Researcher: How does a nanobody grip a surface crowded with charged side chains, where each polar contact must compete with water? The target is a bacterial GIY-YIG domain-containing protein.

Target sequence: MATKRNSRRFSVYVIELDRKVLEENKFREANPEHKPEKPCVYVGMTSRSPEKRFEQHLSGYKASKYPKRYGVRLRPRLFTRYNPMTYEEAQRQERHLAEKLRKRGYAVWQK

Starting nanobody: DVQLQASGGGSVQAGGSLRLSCVASQNLDNFYHMGWYRQVPGSQRERVALITSTFEYYAGSVEGRFTISRDNAKNSIYLQMNNLKPEDSAVYYCRATGEGSYWGQGTQVTVSS

Predicted starting complex, target first:
Amino acid sequence: MATKRNSRRFSVYVIELDRKVLEENKFREANPEHKPEKPCVYVGMTSRSPEKRFEQHLSGYKASKYPKRYGVRLRPRLFTRYNPMTYEEAQRQERHLAEKLRKRGYAVWQK
Amino acid sequence: DVQLQASGGGSVQAGGSLRLSCVASQNLDNFYHMGWYRQVPGSQRERVALITSTFEYYAGSVEGRFTISRDNAKNSIYLQMNNLKPEDSAVYYCRATGEGSYWGQGTQVTVSS
């Protein structure tokens, strides 16, 4: 019998943020290697669909500050191939994806 | 309390145009963003367009055909919908997000072939 943590019902997702997020000191300070031409993004994980989770952020329901204020659209090409996963796999993929995007010059916020 | 009043829906033939309006009960600068959503029966609402004080964003299915705009003096946002297609038929809702999240009542858009 599978536990909730072992079921493959978790997803990672990437939300593009309005570049106005660069006016936030903490966001800029977390992204010293951001290349100006690359997008600003939020990377998260969810047991919901990415579309539903993004809408939750925009509505303010259990939302993170930056996707609530600055969320523009999902970037499916950056994440759909990984989903679905177990809870542990999604946690690792969330960190890995954020690191990968930062190395490519994106500005990234997690969690 | 925030009230949003949407209007401007109607019936048009494919290729036609409509302009939706949404009037807010307060200054638009009180919101982080506003937008237009649409819903067909049996489906979830989908975001069509979103506007801030400085930027506009569109769903891929409407990009190049729809234009969102705002008029702070009238506390209003608009959706100019050009080159309408039957798949654009839906109930359209405006939305504003600030401290809370608020919806207008729907306005029906029907595009016949």
């Amino acid at each position: 019998m599978a536990t909730k943590r072992n079921s493959r019902r978790f997803s990672v997702y990437v939300i593009e943020l309005d570049r106005k997020v660069l006016e936030e000191n903490k966001f800029r300070e977390a992204n010293p290697e951001h290349k100006p031409e690359k997008p600003c993004v939020y990377v998260g994980m969810t047991s919901r669909s990415p579309e539903k989770r993004f809408e939750q952020h925009l509505s303010g329901y259990k939302a993170s500050k930056y996707p609530k204020r600055y969320g523009v659209r999902l970037r499916p090409r950056l994440f759909t191939r990984y989903n679905p996963m177990t809870y542990e796999e999604a946690q690792r993929q969330e960190r890995h994806l954020a690191e990968k995007l930062r190395k490519r010059g994106y500005a990234v916020w997690q969690k | 309390d925030v009230q949003l009043q949407a209007s401007g829906g109607g019936s048009v033939q494919a290729g036609g145009s409509l302009r939706l309006s949404c009037v807010a009960s307060q200054n638009l600068d009180n919101f982080y963003h506003m937008g237009w959503y649409r819903q067909v029966p049996g489906s979830q609402r989908e975001r069509v367009a979103l506007i801030t004080s400085t930027f506009e964003y569109y769903a891929g299915s409407v990009e190049g055909r729809f234009t969102i705009s705002r008029d702070n003096a009238k506390n209003s946002i608009y959706l100019q919908m050009n080159n309408l297609k039957p798949e654009d038929s839906a109930v359209y809702y405006c939305r504003a997000t600030g401290e809370g999240s608020y919806w207008g009542q729907g306005t029906q858009v029907t595009v016949s072939s």

Modeller: All structures and binding outcomes here are computed predictions rather than experimental measurements. Numbering is sequential along each chain. Initially, the binder's CDR1 meets target L58, K68 and R69, CDR2 reaches target K20, and CDR3 and the framework gather around target E55.

Researcher: The first candidate changes L to F at position 50 and F to N at position 55, in CDR2. L50 only grazes target G71, and F55 target D18. What happens?

Modeller: The pair is favored by the calculation and becomes the running best. F50 packs against target V72, N55 hydrogen-bonds to target D18, and binder T52 also meets D18. Binder H33 loses target L58, and binder Y37 loses target E55. A ring against valine and an amide beside a carboxylate both make sense, but neither mutation can take sole credit.

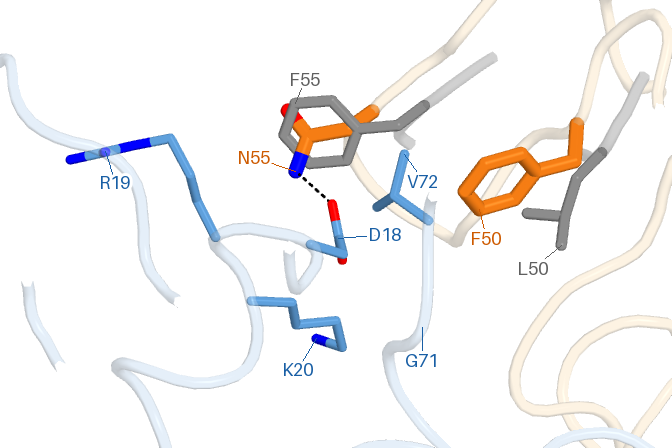
L to F at position 50 and F to N at position 55 near target D18 and V72, with old side chains gray, new ones orange and target residues blue. Here and below, any dashes link polar atoms that lie close in one sampled model; the description keeps to bonds found in a majority of the models.

Researcher: Binder H33 hydrogen-bonds to the backbone of target K68. What about H to Y at position 33?

Modeller: It is strongly disfavored, leaving no reliable pose. The larger ring may not fit against that backbone.

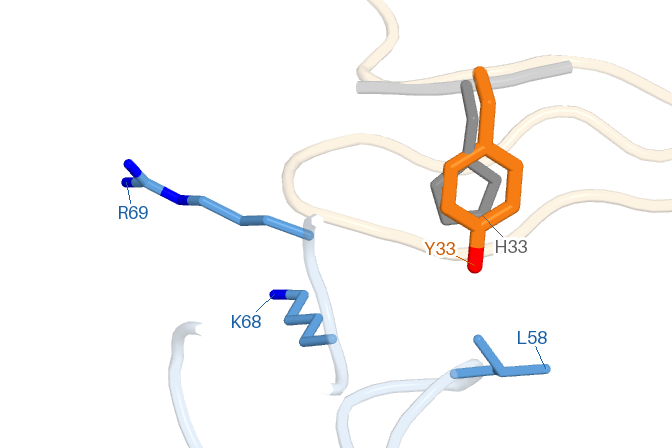
H to Y at position 33, near target L58, K68 and R69.

Researcher: And H to R at position 33, facing the same backbone?

Modeller: That is predicted to be harmless but no better, so histidine stays. R33 bonds to the backbone of target K68, R69 and G71 and rests against L58, while binder R47 trades target V72 for F54 and E55. Flexible arginine may fit where tyrosine cannot, with gains and losses cancelling.

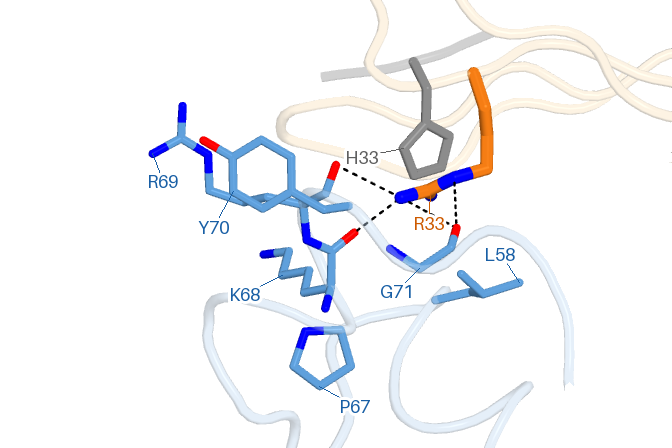
H to R at position 33, near target L58, K68, R69 and G71.

Researcher: In CDR3, T97 lightly brushes target L58 and K68. How does T to V at position 97 fare?

Modeller: It is predicted to be helpful and joins the running best. Valine touches those residues just as lightly, and binder T52 loses a hydrogen bond to target D18, so the contacts do not explain the gain.

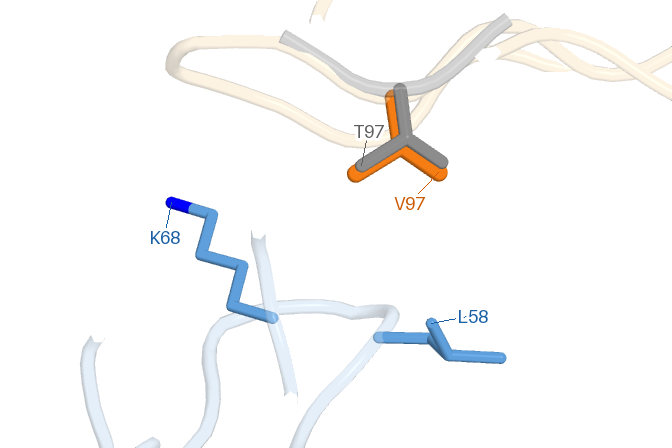
T to V at position 97, near target L58 and K68.

Researcher: Binder T52 now hardly reaches target D18. What about T to S at position 52?

Modeller: The calculation strongly favors it, and it is carried forward. S52 hydrogen-bonds to target D18. Binder F50 also gains contact with D18, binder Y57 with the backbone of target R19, and binder R95 with target L58. Removing a methyl group probably lets the hydroxyl and its loop settle closer.

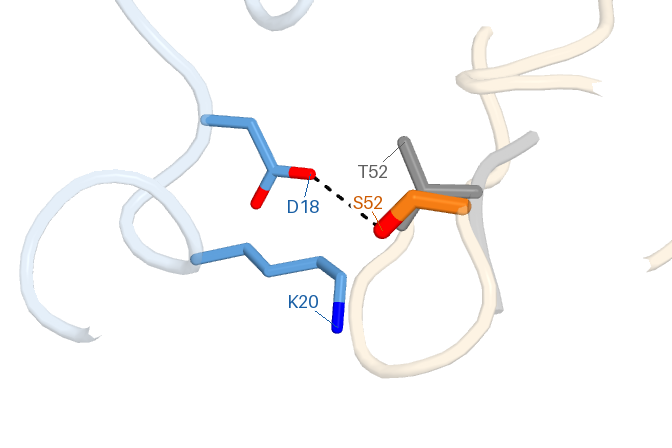
T to S at position 52, near target D18 and K20.

Researcher: Take S to D at position 52 with G to L at position 98. S52 bonds to target D18, while G98 in CDR3 skims target K68.

Modeller: This candidate is predicted to be very harmful, with no dependable placement. Aspartate could repel target D18, or leucine could crowd CDR3; their effects cannot be separated.

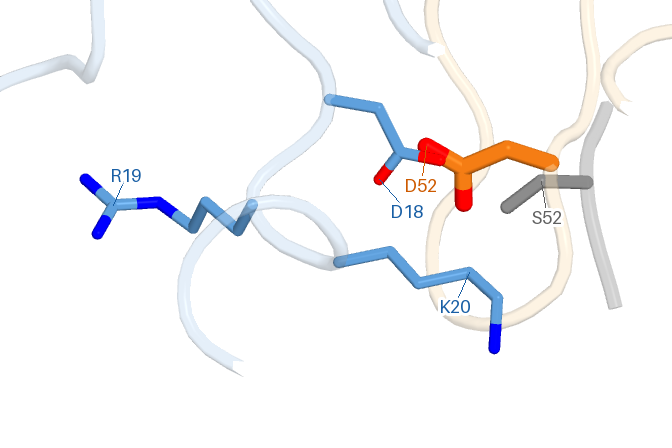
S to D at position 52, overlaid on the earlier pose near target D18, R19 and K20.

Researcher: What about H to R at position 33 with F to L at position 50? H33 contacts target K68 and R69, and F50 covers target D18 and V72.

Modeller: The pair is strongly disfavored. R33 again bonds along the target backbone, but L50 keeps only V72. Binder Y32 and R47 lose hydrogen bonds to target R69 and G71, respectively. Since arginine alone is tolerated in an earlier background, suspicion falls on the missing ring, though the mutations may interact.

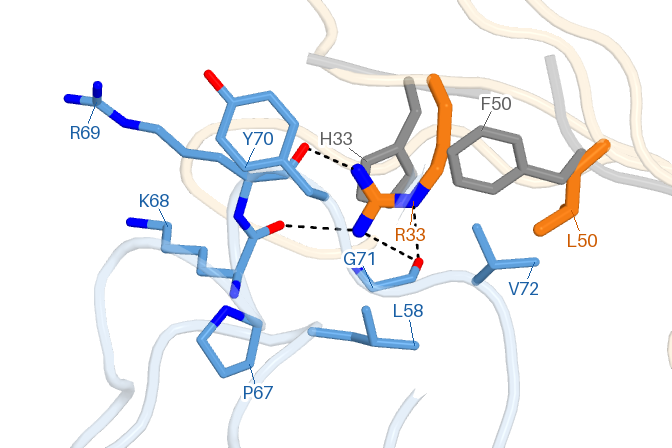
H to R at position 33 and F to L at position 50, near target K68 through V72.

Researcher: Binder Y58 uses its backbone to bond to target R73. Does Y to W at position 58 matter?

Modeller: The calculation is indifferent, and tyrosine stays. Tryptophan keeps that bond, which presumably depends little on the side chain.

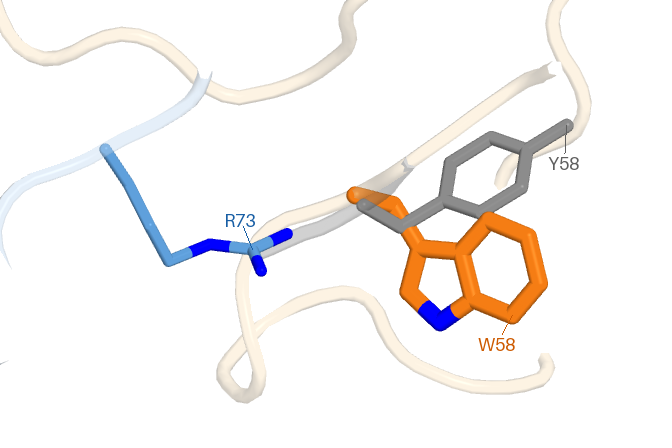
Y to W at position 58, near target R73.

Researcher: In CDR1, Y32 lies against target R69 and hydrogen-bonds to it. What does Y to E at position 32 do?

Modeller: It is predicted to be very harmful, and no trustworthy pose emerges. An opposite charge apparently cannot replace a broad ring against this arginine.

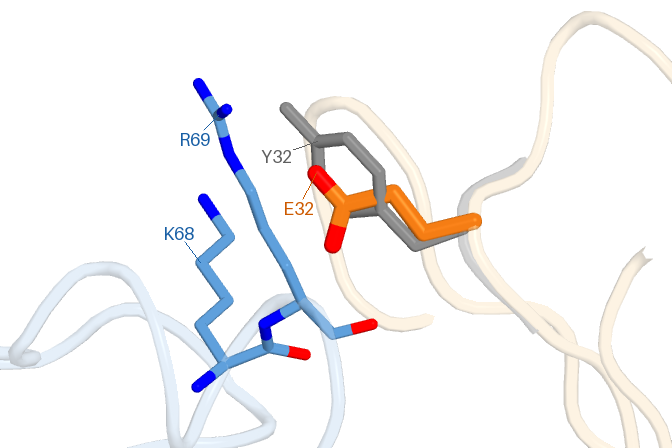
Y to E at position 32, overlaid on the earlier pose near target K68 and R69.

Researcher: Consider S to A at position 52 with S to V at position 101. The first serine bonds to target D18; the second, in CDR3, touches target S59.

Modeller: The calculation strongly disfavors them. Both replacements still touch their partners, but alanine's side chain cannot hydrogen-bond. Binder T54 picks up bonds to target D18, while binder F50 leaves D18 and binder S53 loses its bond to target K20. The missing hydroxyl at 52 is a plausible cause, although valine may contribute.

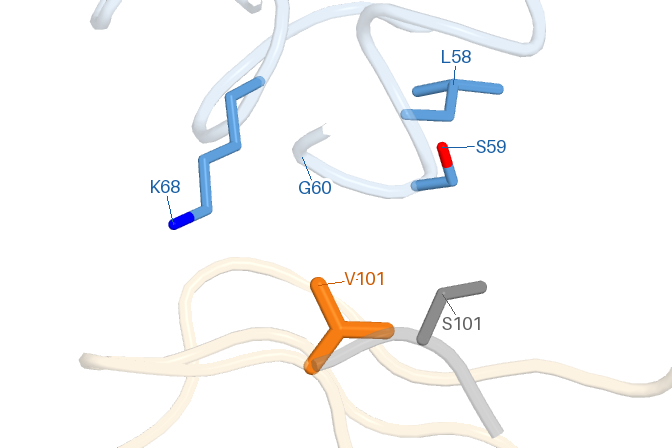
S to V at position 101, near target L58, S59 and K68.

Researcher: And T to R at position 54 with E to Y at position 99? T54 in CDR2 grazes target K20 and E23, and the backbone of E99 in CDR3 bonds to target K68.

Modeller: Together they are predicted to be very harmful, leaving the pose uncertain. Arginine might repel target K20, or either bulkier side chain might lack room.

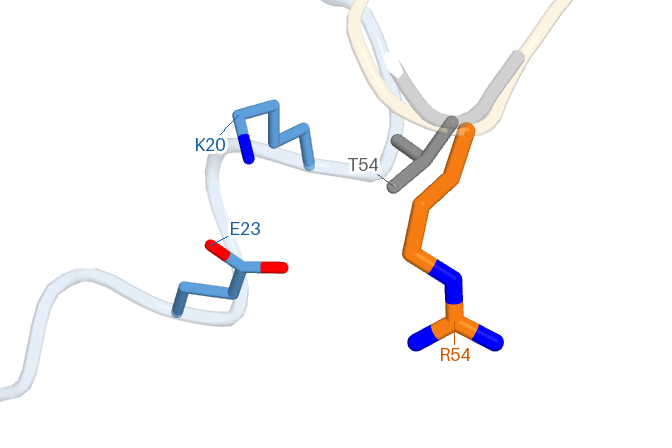
T to R at position 54, overlaid on the earlier pose near target K20 and E23.

Researcher: What about F to R at position 50, where the ring lies on target D18 and V72?

Modeller: It is heavily disfavored and yields no convincing complex. Despite the nearby aspartate, holding a charge against valine is probably costly.

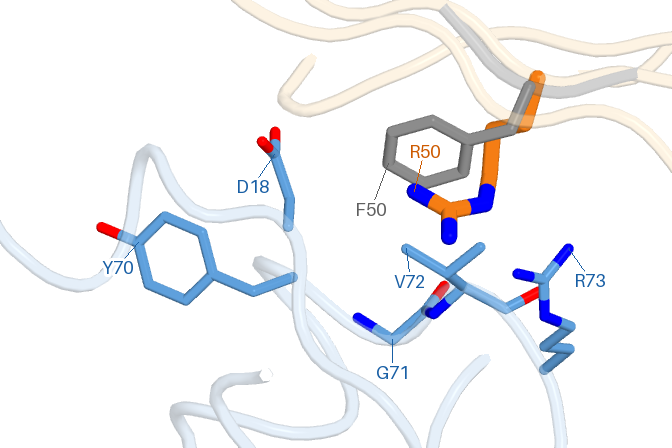
F to R at position 50, overlaid on the earlier pose near target D18 and V72.

Researcher: How does H to Y at position 33 fare in the current running best, where histidine touches target R69 as well as the K68 backbone?

Modeller: Again it is strongly disfavored, without a reliable pose. That suggests a local problem of fit, which the intervening mutations do not relieve.

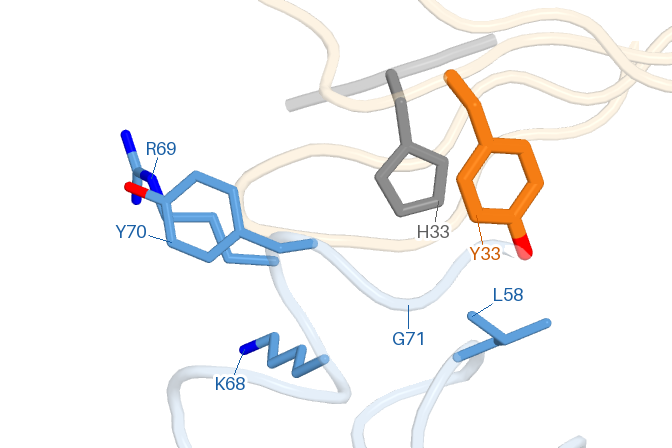
H to Y at position 33, near target L58 and K68 through G71.

Researcher: In CDR2, Y57 packs against target D18 and V72 and hydrogen-bonds to D18 and the R19 backbone. What about Y to M at position 57?

Modeller: That is predicted to be harmful. Methionine touches target E16 and V72 but makes neither hydrogen bond, so it seems to replace only tyrosine's nonpolar role.

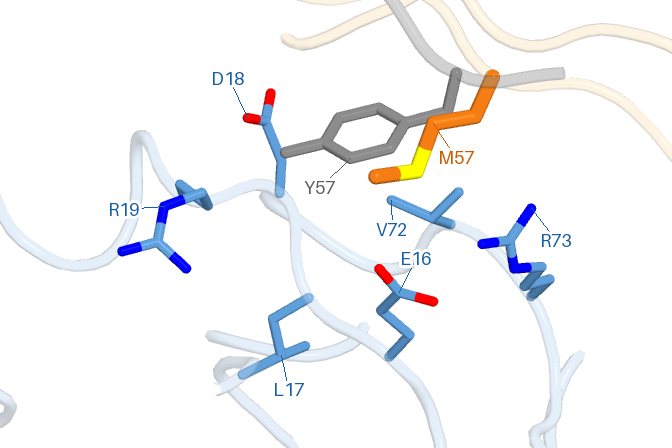
Y to M at position 57, near target E16, D18, R19 and V72.

Researcher: And Y to N at position 32, where tyrosine both packs and bonds with target R69?

Modeller: The calculation strongly disfavors it and cannot place the binder with confidence. A small amide likely offers too little packing surface.

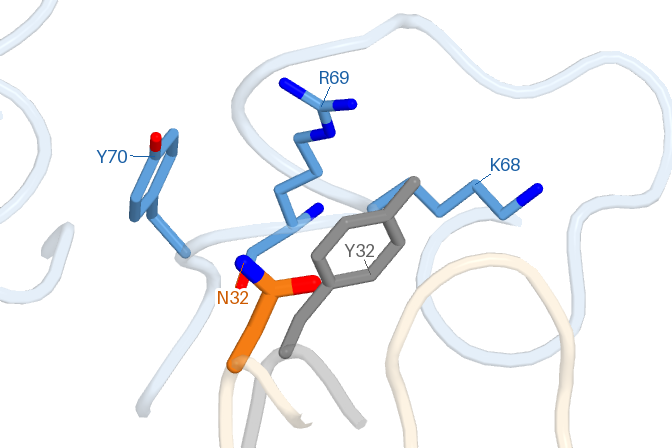
Y to N at position 32, overlaid on the earlier pose near target K68, R69 and Y70.

Researcher: What about Y to F at position 32, against that same arginine?

Modeller: It is predicted to be harmless, with no gain, so the running best stands. Phenylalanine packs against target R69 without the hydrogen bond. Alongside the glutamate and asparagine results, this suggests the ring matters more than the hydroxyl.

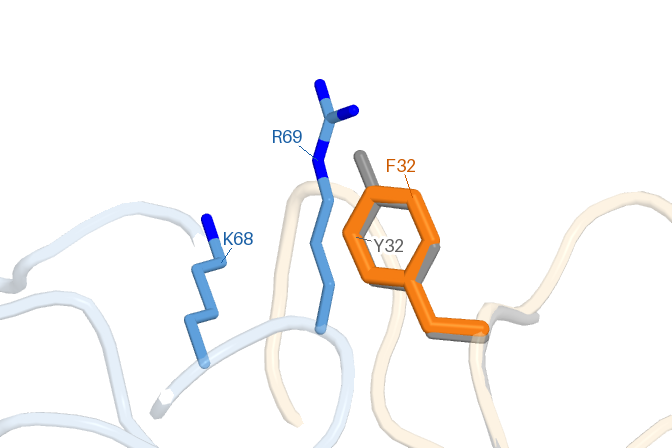
Y to F at position 32, near target K68 and R69.

Researcher: Which design is best overall?

Modeller: The one carrying F50, S52, N55 and V97. The calculation strongly favors it over the start, and its predicted interface is confident.

Its sequence: DVQLQASGGGSVQAGGSLRLSCVASQNLDNFYHMGWYRQVPGSQRERVAFISSTNEYYAGSVEGRFTISRDNAKNSIYLQMNNLKPEDSAVYYCRAVGEGSYWGQGTQVTVSS

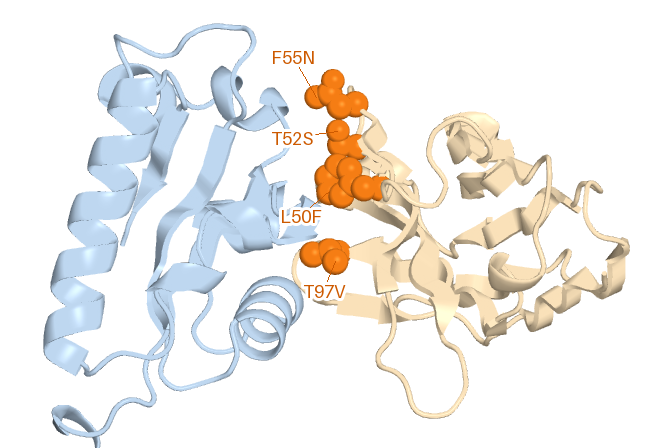
The whole final complex, with the target pale blue, the binder pale orange and side chains that differ from the start as orange spheres.

Researcher: What does this target want from a binder?

Modeller: The predictions favor neutral hydrogen-bond donors around target D18, supplied by binder S52, N55 and Y57, with serine much preferred to threonine at 52. They favor rings at binder 50 and 57 over target V72, another at 32 against target R69, and histidine or, in at least one background, arginine at 33 along the target backbone. Valine is preferred to threonine at binder 97 for unclear reasons. Binder R47 adds bonds to the target backbone, and binder R95 a salt bridge to target E55.

They disfavor tyrosine at binder 33, methionine at 57 and asparagine at 32. They also warn against trading a ring for a seemingly complementary charge, as with glutamate at 32 or arginine at 50: even on this charged surface, the predictions favor aromatic packing with well-placed hydrogen bonds.